Side-chain swaps in a minibinder against a Myxococcia response regulator

The target, a response regulator from Myxococcia or possibly one domain of it, had the sequence MPTTSDSSCSVLVVEDAVSAGSTLARLLREDGYEVEVVLDGEAAMHRLARAPTPDVLVTDYRLPRADGLEVATFGRRLHPDLGVVMVTSYPEVIARIAPRADVPTVMLSKPLIYAELTRVLEAMSARLLAPA

The starting 70-residue minibinder had the sequence SDAEIAFFIRYLAIVVRYLARLKETDPEEWRDSRRDLLPILRRYRRELRENGADPKFIRAVERLIREVEQ

Computed backbone of the complex, before any changes:
């Protein structure tokens, strides 16, 4: 994918609250991200199997089923460089079942603070757009 | 490992089931999704064959491919 103009980063948001997902998508698009929102893990897995591949997955981690972890695991099997942001009320517990160090995964706590998310996305975007 | 293969096939089956529902509710999305999913399934079948995976896994992926092709 060419990046000869301004950089862009595609983000897939998994958010079952429609208004929250729409608000987040609008804010991220205003900051230059390409954003799609899906409402559940099955839709997310389906989207991750479609081209073009999102650069970053932003998903809630839901206990006890851990649907966000399943989505992230599936997505990384298809796309090893997929960035993952997991949003959870229990970031300390989830961090102990830790993503691999060689693939970016960041845990953010609820309630999601937009500035924290964008700081993470900027770091992930810089890494994804760097030359191989 | 066989456990990792079984796990990934289960997720692929979830995506295939999701695709089947799209056929009735959104045929254009179904066609686009099918076009993207078939190469993924076929590439994985090839990977399993090349790595000498238990034939039961290859047959499971072949079943998924047939479901998507219909």
């Amino acid at each position: 994918m060419p990046t000869t103009s301004d950089s862009s980063c595609s983000v897939l948001v998994v958010e079952d609250a429609v208004s929250a997902g729409s608000t987040l998508a609008r804010l991220l698009r205003e900051d230059g991200y390409e954003v799609e929102v899906v409402l559940d893990g099955e839709a997310a897995m389906h989207r991750l199997a479609r081209a073009p591949t999102p650069d970053v997955l932003v998903t809630d981690y839901r206990l006890p089923r851990a649907d966000g972890l399943e989505v992230a695991t599936f997505g990384r099997r298809l796309h090893p460089d997929l960035g993952v942001v997991m949003v959870t009320s229990y970031p300390e517990v989830i961090a102990r079942i830790a993503p691999r160090a060689d693939v970016p995964t960041v845990m953010l706590s609820k309630p999601l603070i937009y500035a924290e998310l964008t700081r993470v996305l900027e770091a992930m975007s810089a890494r994804l757009l760097a030359p191989a | 490992s066989d456990a990792e293969i079984a796990f990934f096939i289960r997720y692929l089956a979830i995506v295939v089931r999701y695709l089947a529902r799209l056929k009735e509710t959104d045929p254009e999305e179904w066609r686009d999704s099918r076009r993207d999913l078939l190469p993924i399934l076929r590439r994985y079948r090839r990977e399993l064959r090349e790595n000498g995976a238990d034939p039961k896994f290859i047959r499971a992926v072949e079943r998924l491919i047939r479901e998507v092709e219909q």

The site was largely helical, combining the target's nonpolar Ala43, Met45, Ala49, Phe74 and Leu78 with its polar Glu42, His46, Glu70, Thr73 and Arg77, while a loop supplied Arg50 and Ala51. The binder met it with two helices. Nothing was measured: all structures and binding outcomes were computational predictions. Each mutant was made from, and compared with, the running best, initially the starting design.

Swapping the binder's leucine 12 to aspartate had an unfavorable predicted effect on binding. Leu12, in the first helix, had rested against the target's Phe74, and the mutant could not be placed reliably. A carboxylate probably lost water there without finding a polar partner.

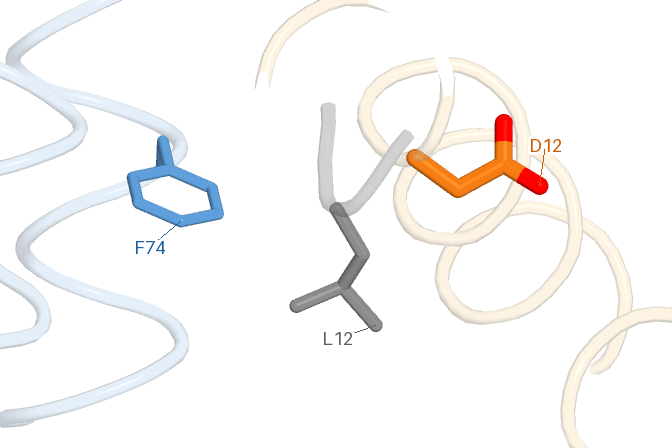
Leucine 12 to aspartate, overlaid on the earlier pose near target Phe74, with the old side chain gray, the new orange and the target blue. Dashes in these pictures mark polar contacts in a single prediction; the description keeps to bonds found in a majority of the models.

The mutant combining valine 15 to phenylalanine with tyrosine 44 to phenylalanine was predicted to perform worse than the running best. Val15 had nestled among the target's Met45, His46 and Phe74, while Tyr44, in the second helix, had touched its Arg77. No dependable pose emerged. A ring may have crowded position 15, although the swaps were not separated.

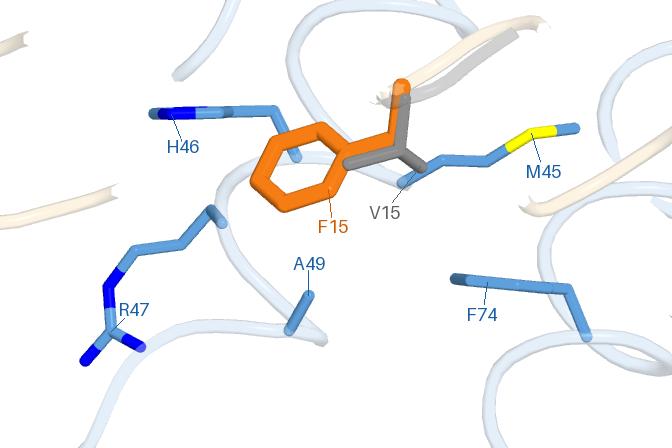
Valine 15 to phenylalanine, overlaid on the earlier pose near target Met45, His46 and Phe74.

With phenylalanine 8 to tyrosine and valine 15 to tyrosine, predicted binding weakened. Phe8, in the first helix, had lain against the target's Phe74, Arg77 and Leu78. Both swaps brought hydroxyls to largely nonpolar contacts, and either could have caused the uncertain placement that followed.

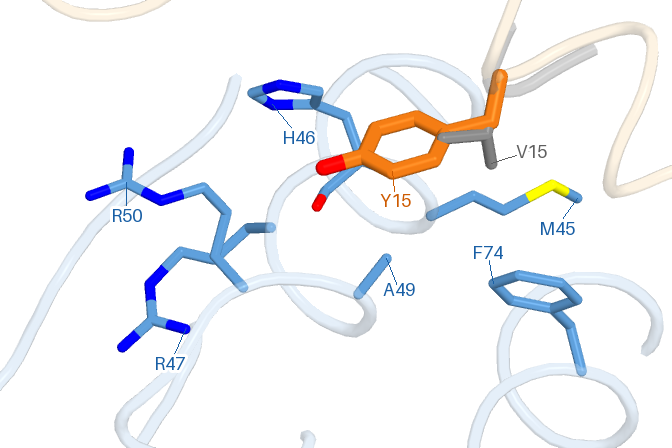
Valine 15 to tyrosine, overlaid on the earlier pose near target Met45, His46 and Phe74.

Pairing phenylalanine 8 to tyrosine with arginine 35 to aspartate gave what was likely a poorer binder in the model. The second-helix Arg35 had sat near the target's Arg50, so an acid should have relieved repulsion, yet the pose was again unresolved. The recurring Tyr8 was a suspect, though an unproven one.

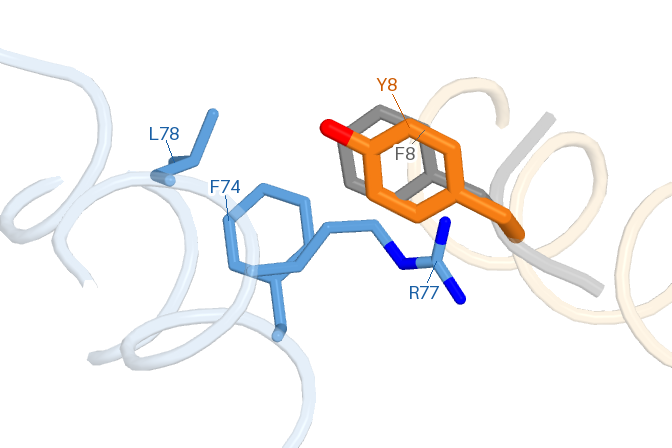
Phenylalanine 8 to tyrosine, with target Phe74, Arg77 and Leu78.

When tyrosine 11 to leucine accompanied glutamate 50 to arginine, predicted binding improved greatly. Leu11, in the first helix, kept the tyrosine's partners, the target's Met45, Glu70 and Phe74, while the binder's position 50 made no lasting contact in either form. The binder's Phe7 now reached Glu70, its Ile14 reached Met45 and its Arg17 paired with Glu42, although its Phe8 left Leu78. The smaller leucine may have let the helix settle, but this mutant alone could not assign credit. Both swaps were carried forward.

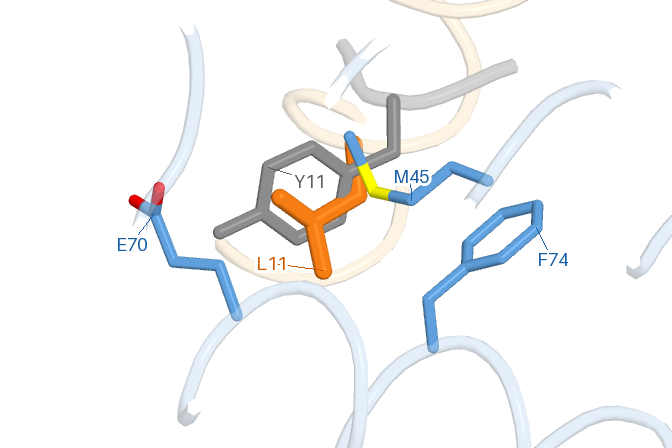
Tyrosine 11 to leucine, with target Met45, Glu70 and Phe74.

The computed affinity conferred by leucine 19 to histidine with proline 39 to alanine exceeded that of the running best. Leu19, in the first helix, had lacked a steady partner, whereas His19 lay against the target's His46 and hydrogen-bonded to it. Position 39 stayed out of contact, but removing a proline may have steadied the second helix. The binder's Phe8 regained Leu78, while the new Phe7 and Arg17 contacts lapsed. Both swaps were kept.

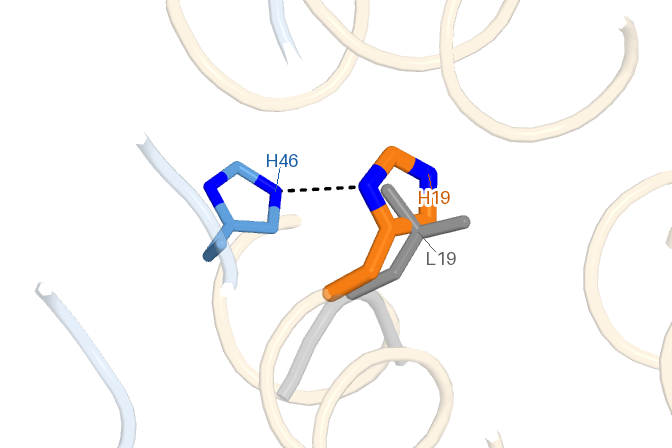
Leucine 19 to histidine, with target His46.

For phenylalanine 7 to glutamate, the predicted effect was unfavorable. Phe7 had only grazed the target's Glu70 and Thr73, but its replacement put a negative charge beside Glu70. Repulsion plausibly outweighed a new salt bridge between the binder's Asp32 and the target's Arg50.

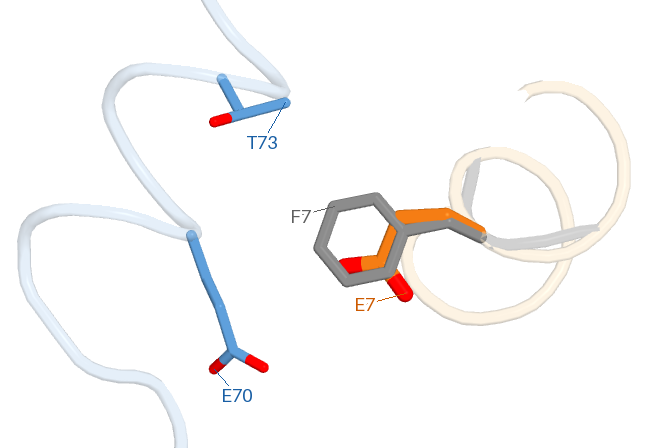
Phenylalanine 7 to glutamate, with target Glu70 and Thr73.

The arginine 34 to histidine mutant performed better than the running best in the predictions. Neither side chain at this second-helix position consistently touched the target, and the binder's Glu29 lost its packing against the target's Arg50, so the contacts did not explain the gain. His34 was retained.

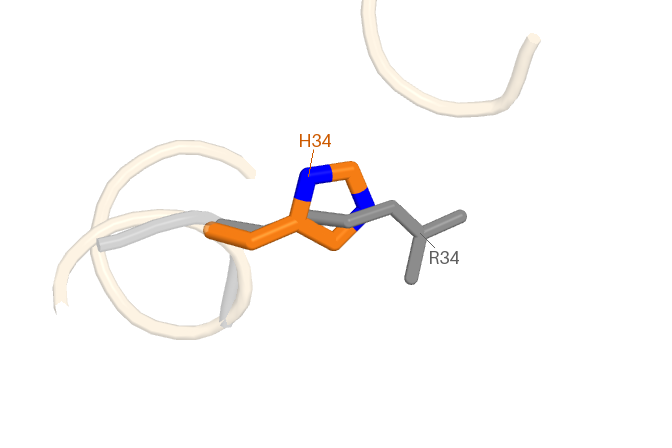
Arginine 34 to histidine, with no target residue near enough to draw.

With tyrosine 18 to leucine, modelled binding weakened. The first-helix ring had spanned the target's Glu42, Ala43 and His46, whereas leucine missed Ala43, and the hydrogen bond from the binder's Ser33 moved from His46 to the target's Arg50. This surface appeared to suit the broader side chain.

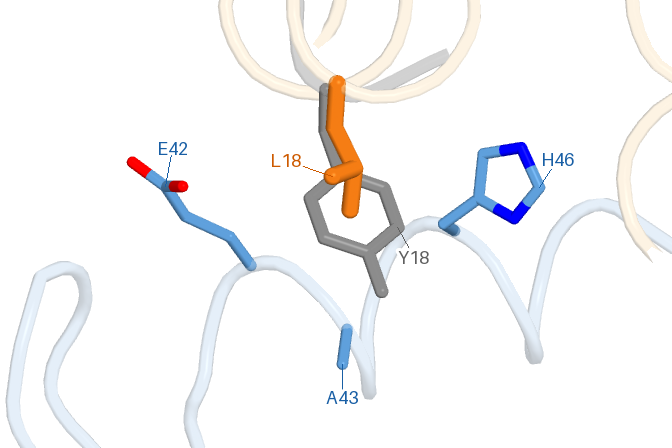
Tyrosine 18 to leucine, with target Glu42, Ala43 and His46.

Reverting histidine 19 to leucine and histidine 34 to arginine gave a design predicted to bind more poorly. Position 19 lost its hold on the target's His46, although the binder's Asp36 gained a salt bridge to the target's Arg50. This was consistent with a useful His19, but the loss of His34 could also have accounted for it.

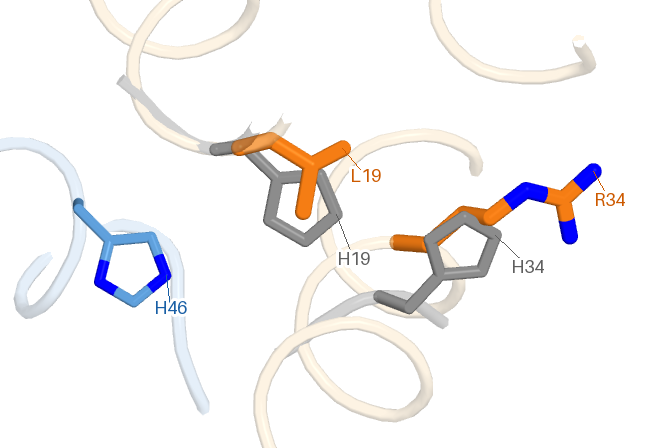
Histidine 19 to leucine and histidine 34 to arginine, with target His46.

On changing leucine 11 to tyrosine, predicted binding suffered badly. Both residues touched the target's Met45, Glu70 and Phe74, suggesting that fit mattered more than the identity of the partners. This lone reversal pointed to Leu11 as a major source of the earlier large gain.

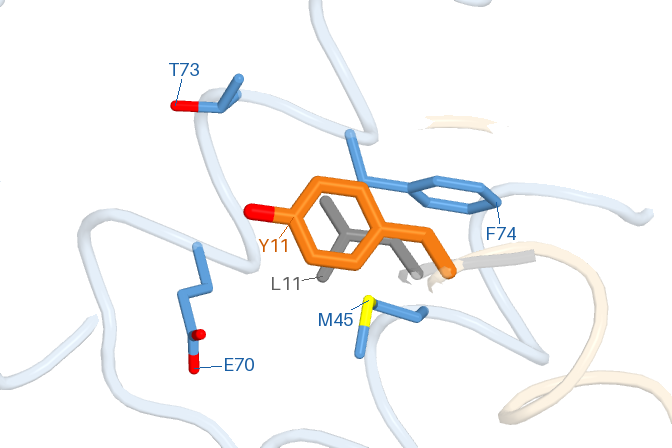
Leucine 11 to tyrosine, with target Met45, Glu70, Thr73 and Phe74.

The expected affinity with phenylalanine 8 to tyrosine and valine 15 to glutamine trailed far behind that of the running best. Two nonpolar contacts with the target's Phe74 became more polar, and no credible pose remained. Burying an amide or a hydroxyl may have been costly, but their shares could not be distinguished.

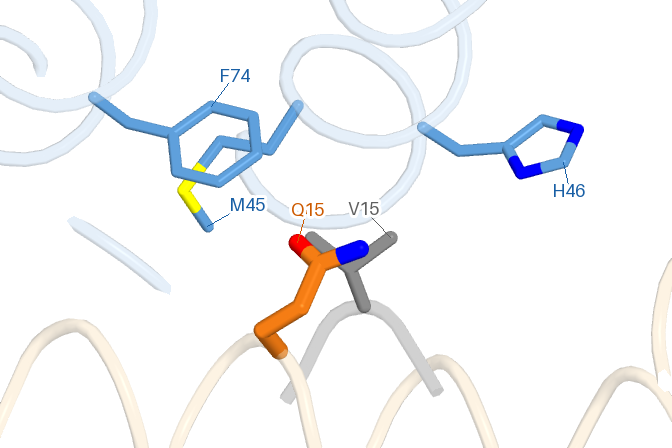
Valine 15 to glutamine, with target Met45, His46 and Phe74.

Swapping leucine 22 to phenylalanine was computed to be unfavorable. This first-helix position still touched the target's His46, but the binder's Ser33 lost both its hydrogen bond to His46 and its contact with the target's Arg50. The larger ring may have disturbed that arrangement.

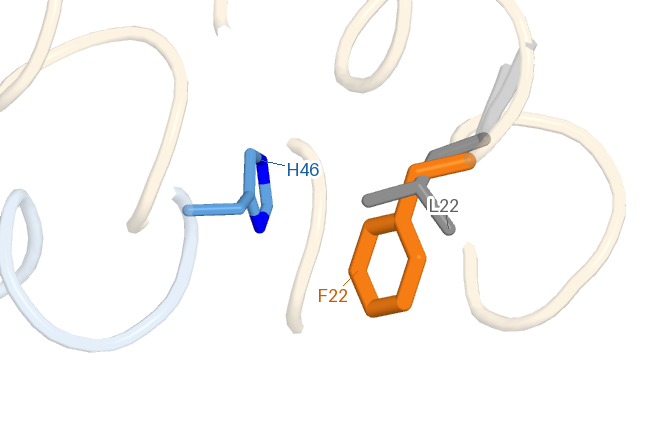
Leucine 22 to phenylalanine, with target His46.

The tyrosine 44 to glutamate mutant was predicted to perform on par with the running best. Tyr44 by then only brushed the target's Arg77. Glu44 formed a salt bridge with it, but the binder's Glu47 lost its own, so one ion pair apparently replaced another. The swap was not adopted.

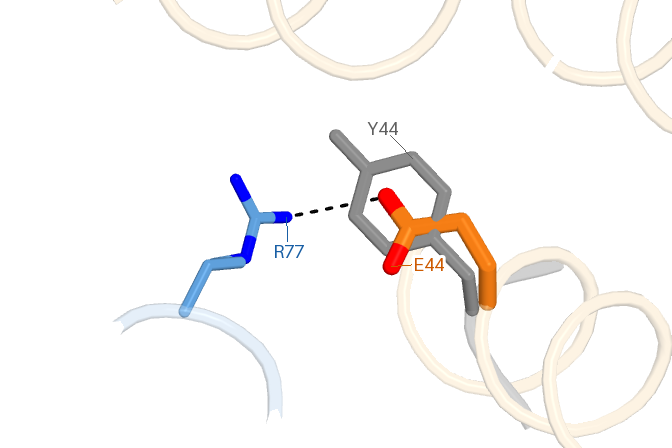
Tyrosine 44 to glutamate, with target Arg77.

With glutamate 29 to aspartate and aspartate 36 to tyrosine, both in the second helix, modelled binding held steady. Asp29 preserved the salt bridge to the target's Arg50. Tyr36 lay against that arginine and Ala51, giving up the aspartate's hydrogen bond to the Ala51 backbone, perhaps an even trade. Neither swap was kept.

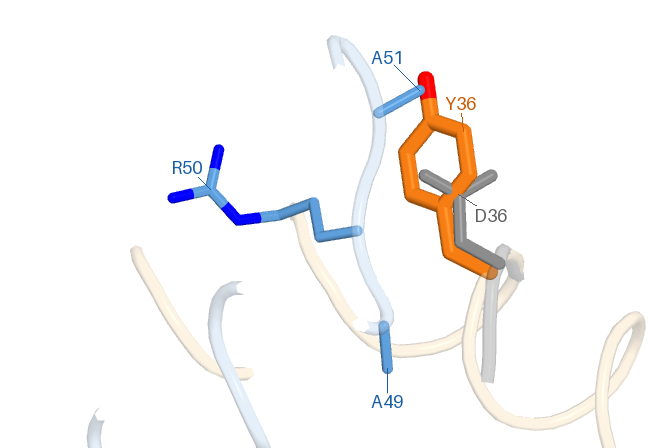
Aspartate 36 to tyrosine, with target Ala49, Arg50 and Ala51.

Arginine 10 to threonine with leucine 11 to phenylalanine yielded a far poorer predicted binder. Position 10 had no steady partner either way, and Phe11 kept the target's Met45, Glu70 and Phe74. The parallel with Tyr11 suggested that ring bulk, more than a hydroxyl, was the difficulty, although Thr10 may have contributed.

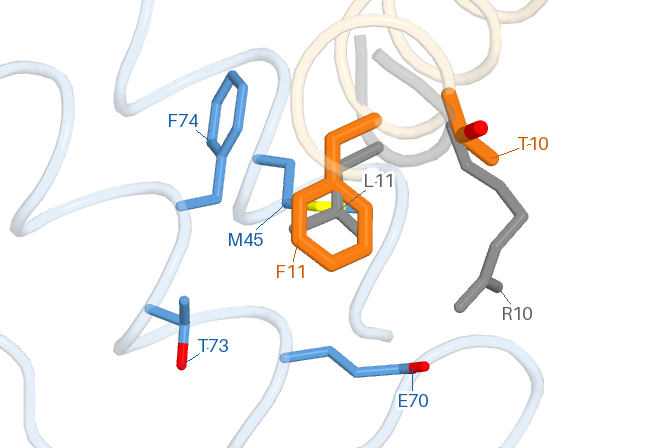
Leucine 11 to phenylalanine and arginine 10 to threonine, with target Met45, Glu70, Thr73 and Phe74.

As for serine 33 to threonine, predicted binding was essentially unaffected. The second-helix serine had hydrogen-bonded to the target's His46 and touched its Arg50. Threonine bonded to that arginine instead and also touched His46 and Ala49, apparently without net benefit, so Ser33 stayed.

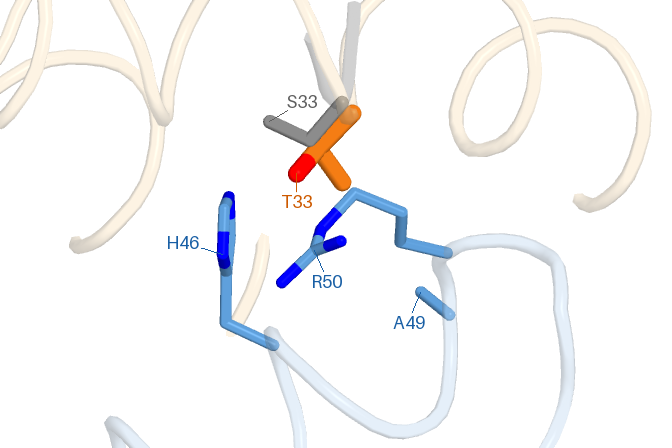
Serine 33 to threonine, with target His46, Ala49 and Arg50.

The best design overall carried Leu11, His19, His34, Ala39 and Arg50. It had a confidently modelled interface and was predicted to bind far better than the start. Its sequence was SDAEIAFFIRLLAIVVRYHARLKETDPEEWRDSHRDLLAILRRYRRELRRNGADPKFIRAVERLIREVEQ

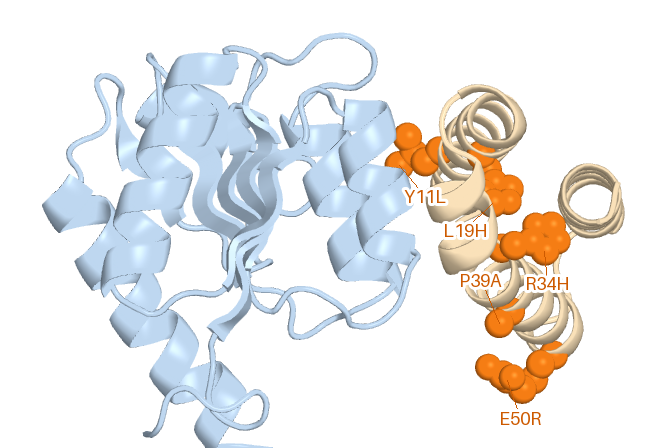
The final complex, with the target pale blue, the binder pale orange and side chains differing from the start as orange spheres.

The predictions favored a closely fitted nonpolar first helix over the target's Met45 and Phe74, built from the binder's Phe8, Leu11, Leu12 and Val15. The clearest preference was for leucine over an aromatic ring at position 11. Acids at 7 and 12 were disfavored, as was every mutant altering 8 or 15, although neither was changed alone. Around the target's His46, the predictions favored a broad tyrosine at 18, leucine over phenylalanine at 22 and, less certainly, a hydrogen-bonding histidine at 19. His34 was preferred without an evident contact.

The remaining contacts were mostly polar. The binder's Arg21, Glu29 and Glu47 paired with the target's Glu42, Arg50 and Arg77, respectively, and the swaps tried at 29, 33, 36 and 44 made little predicted difference. Above all, the predictions favored keeping charge and excess bulk away from the target's Phe74 patch.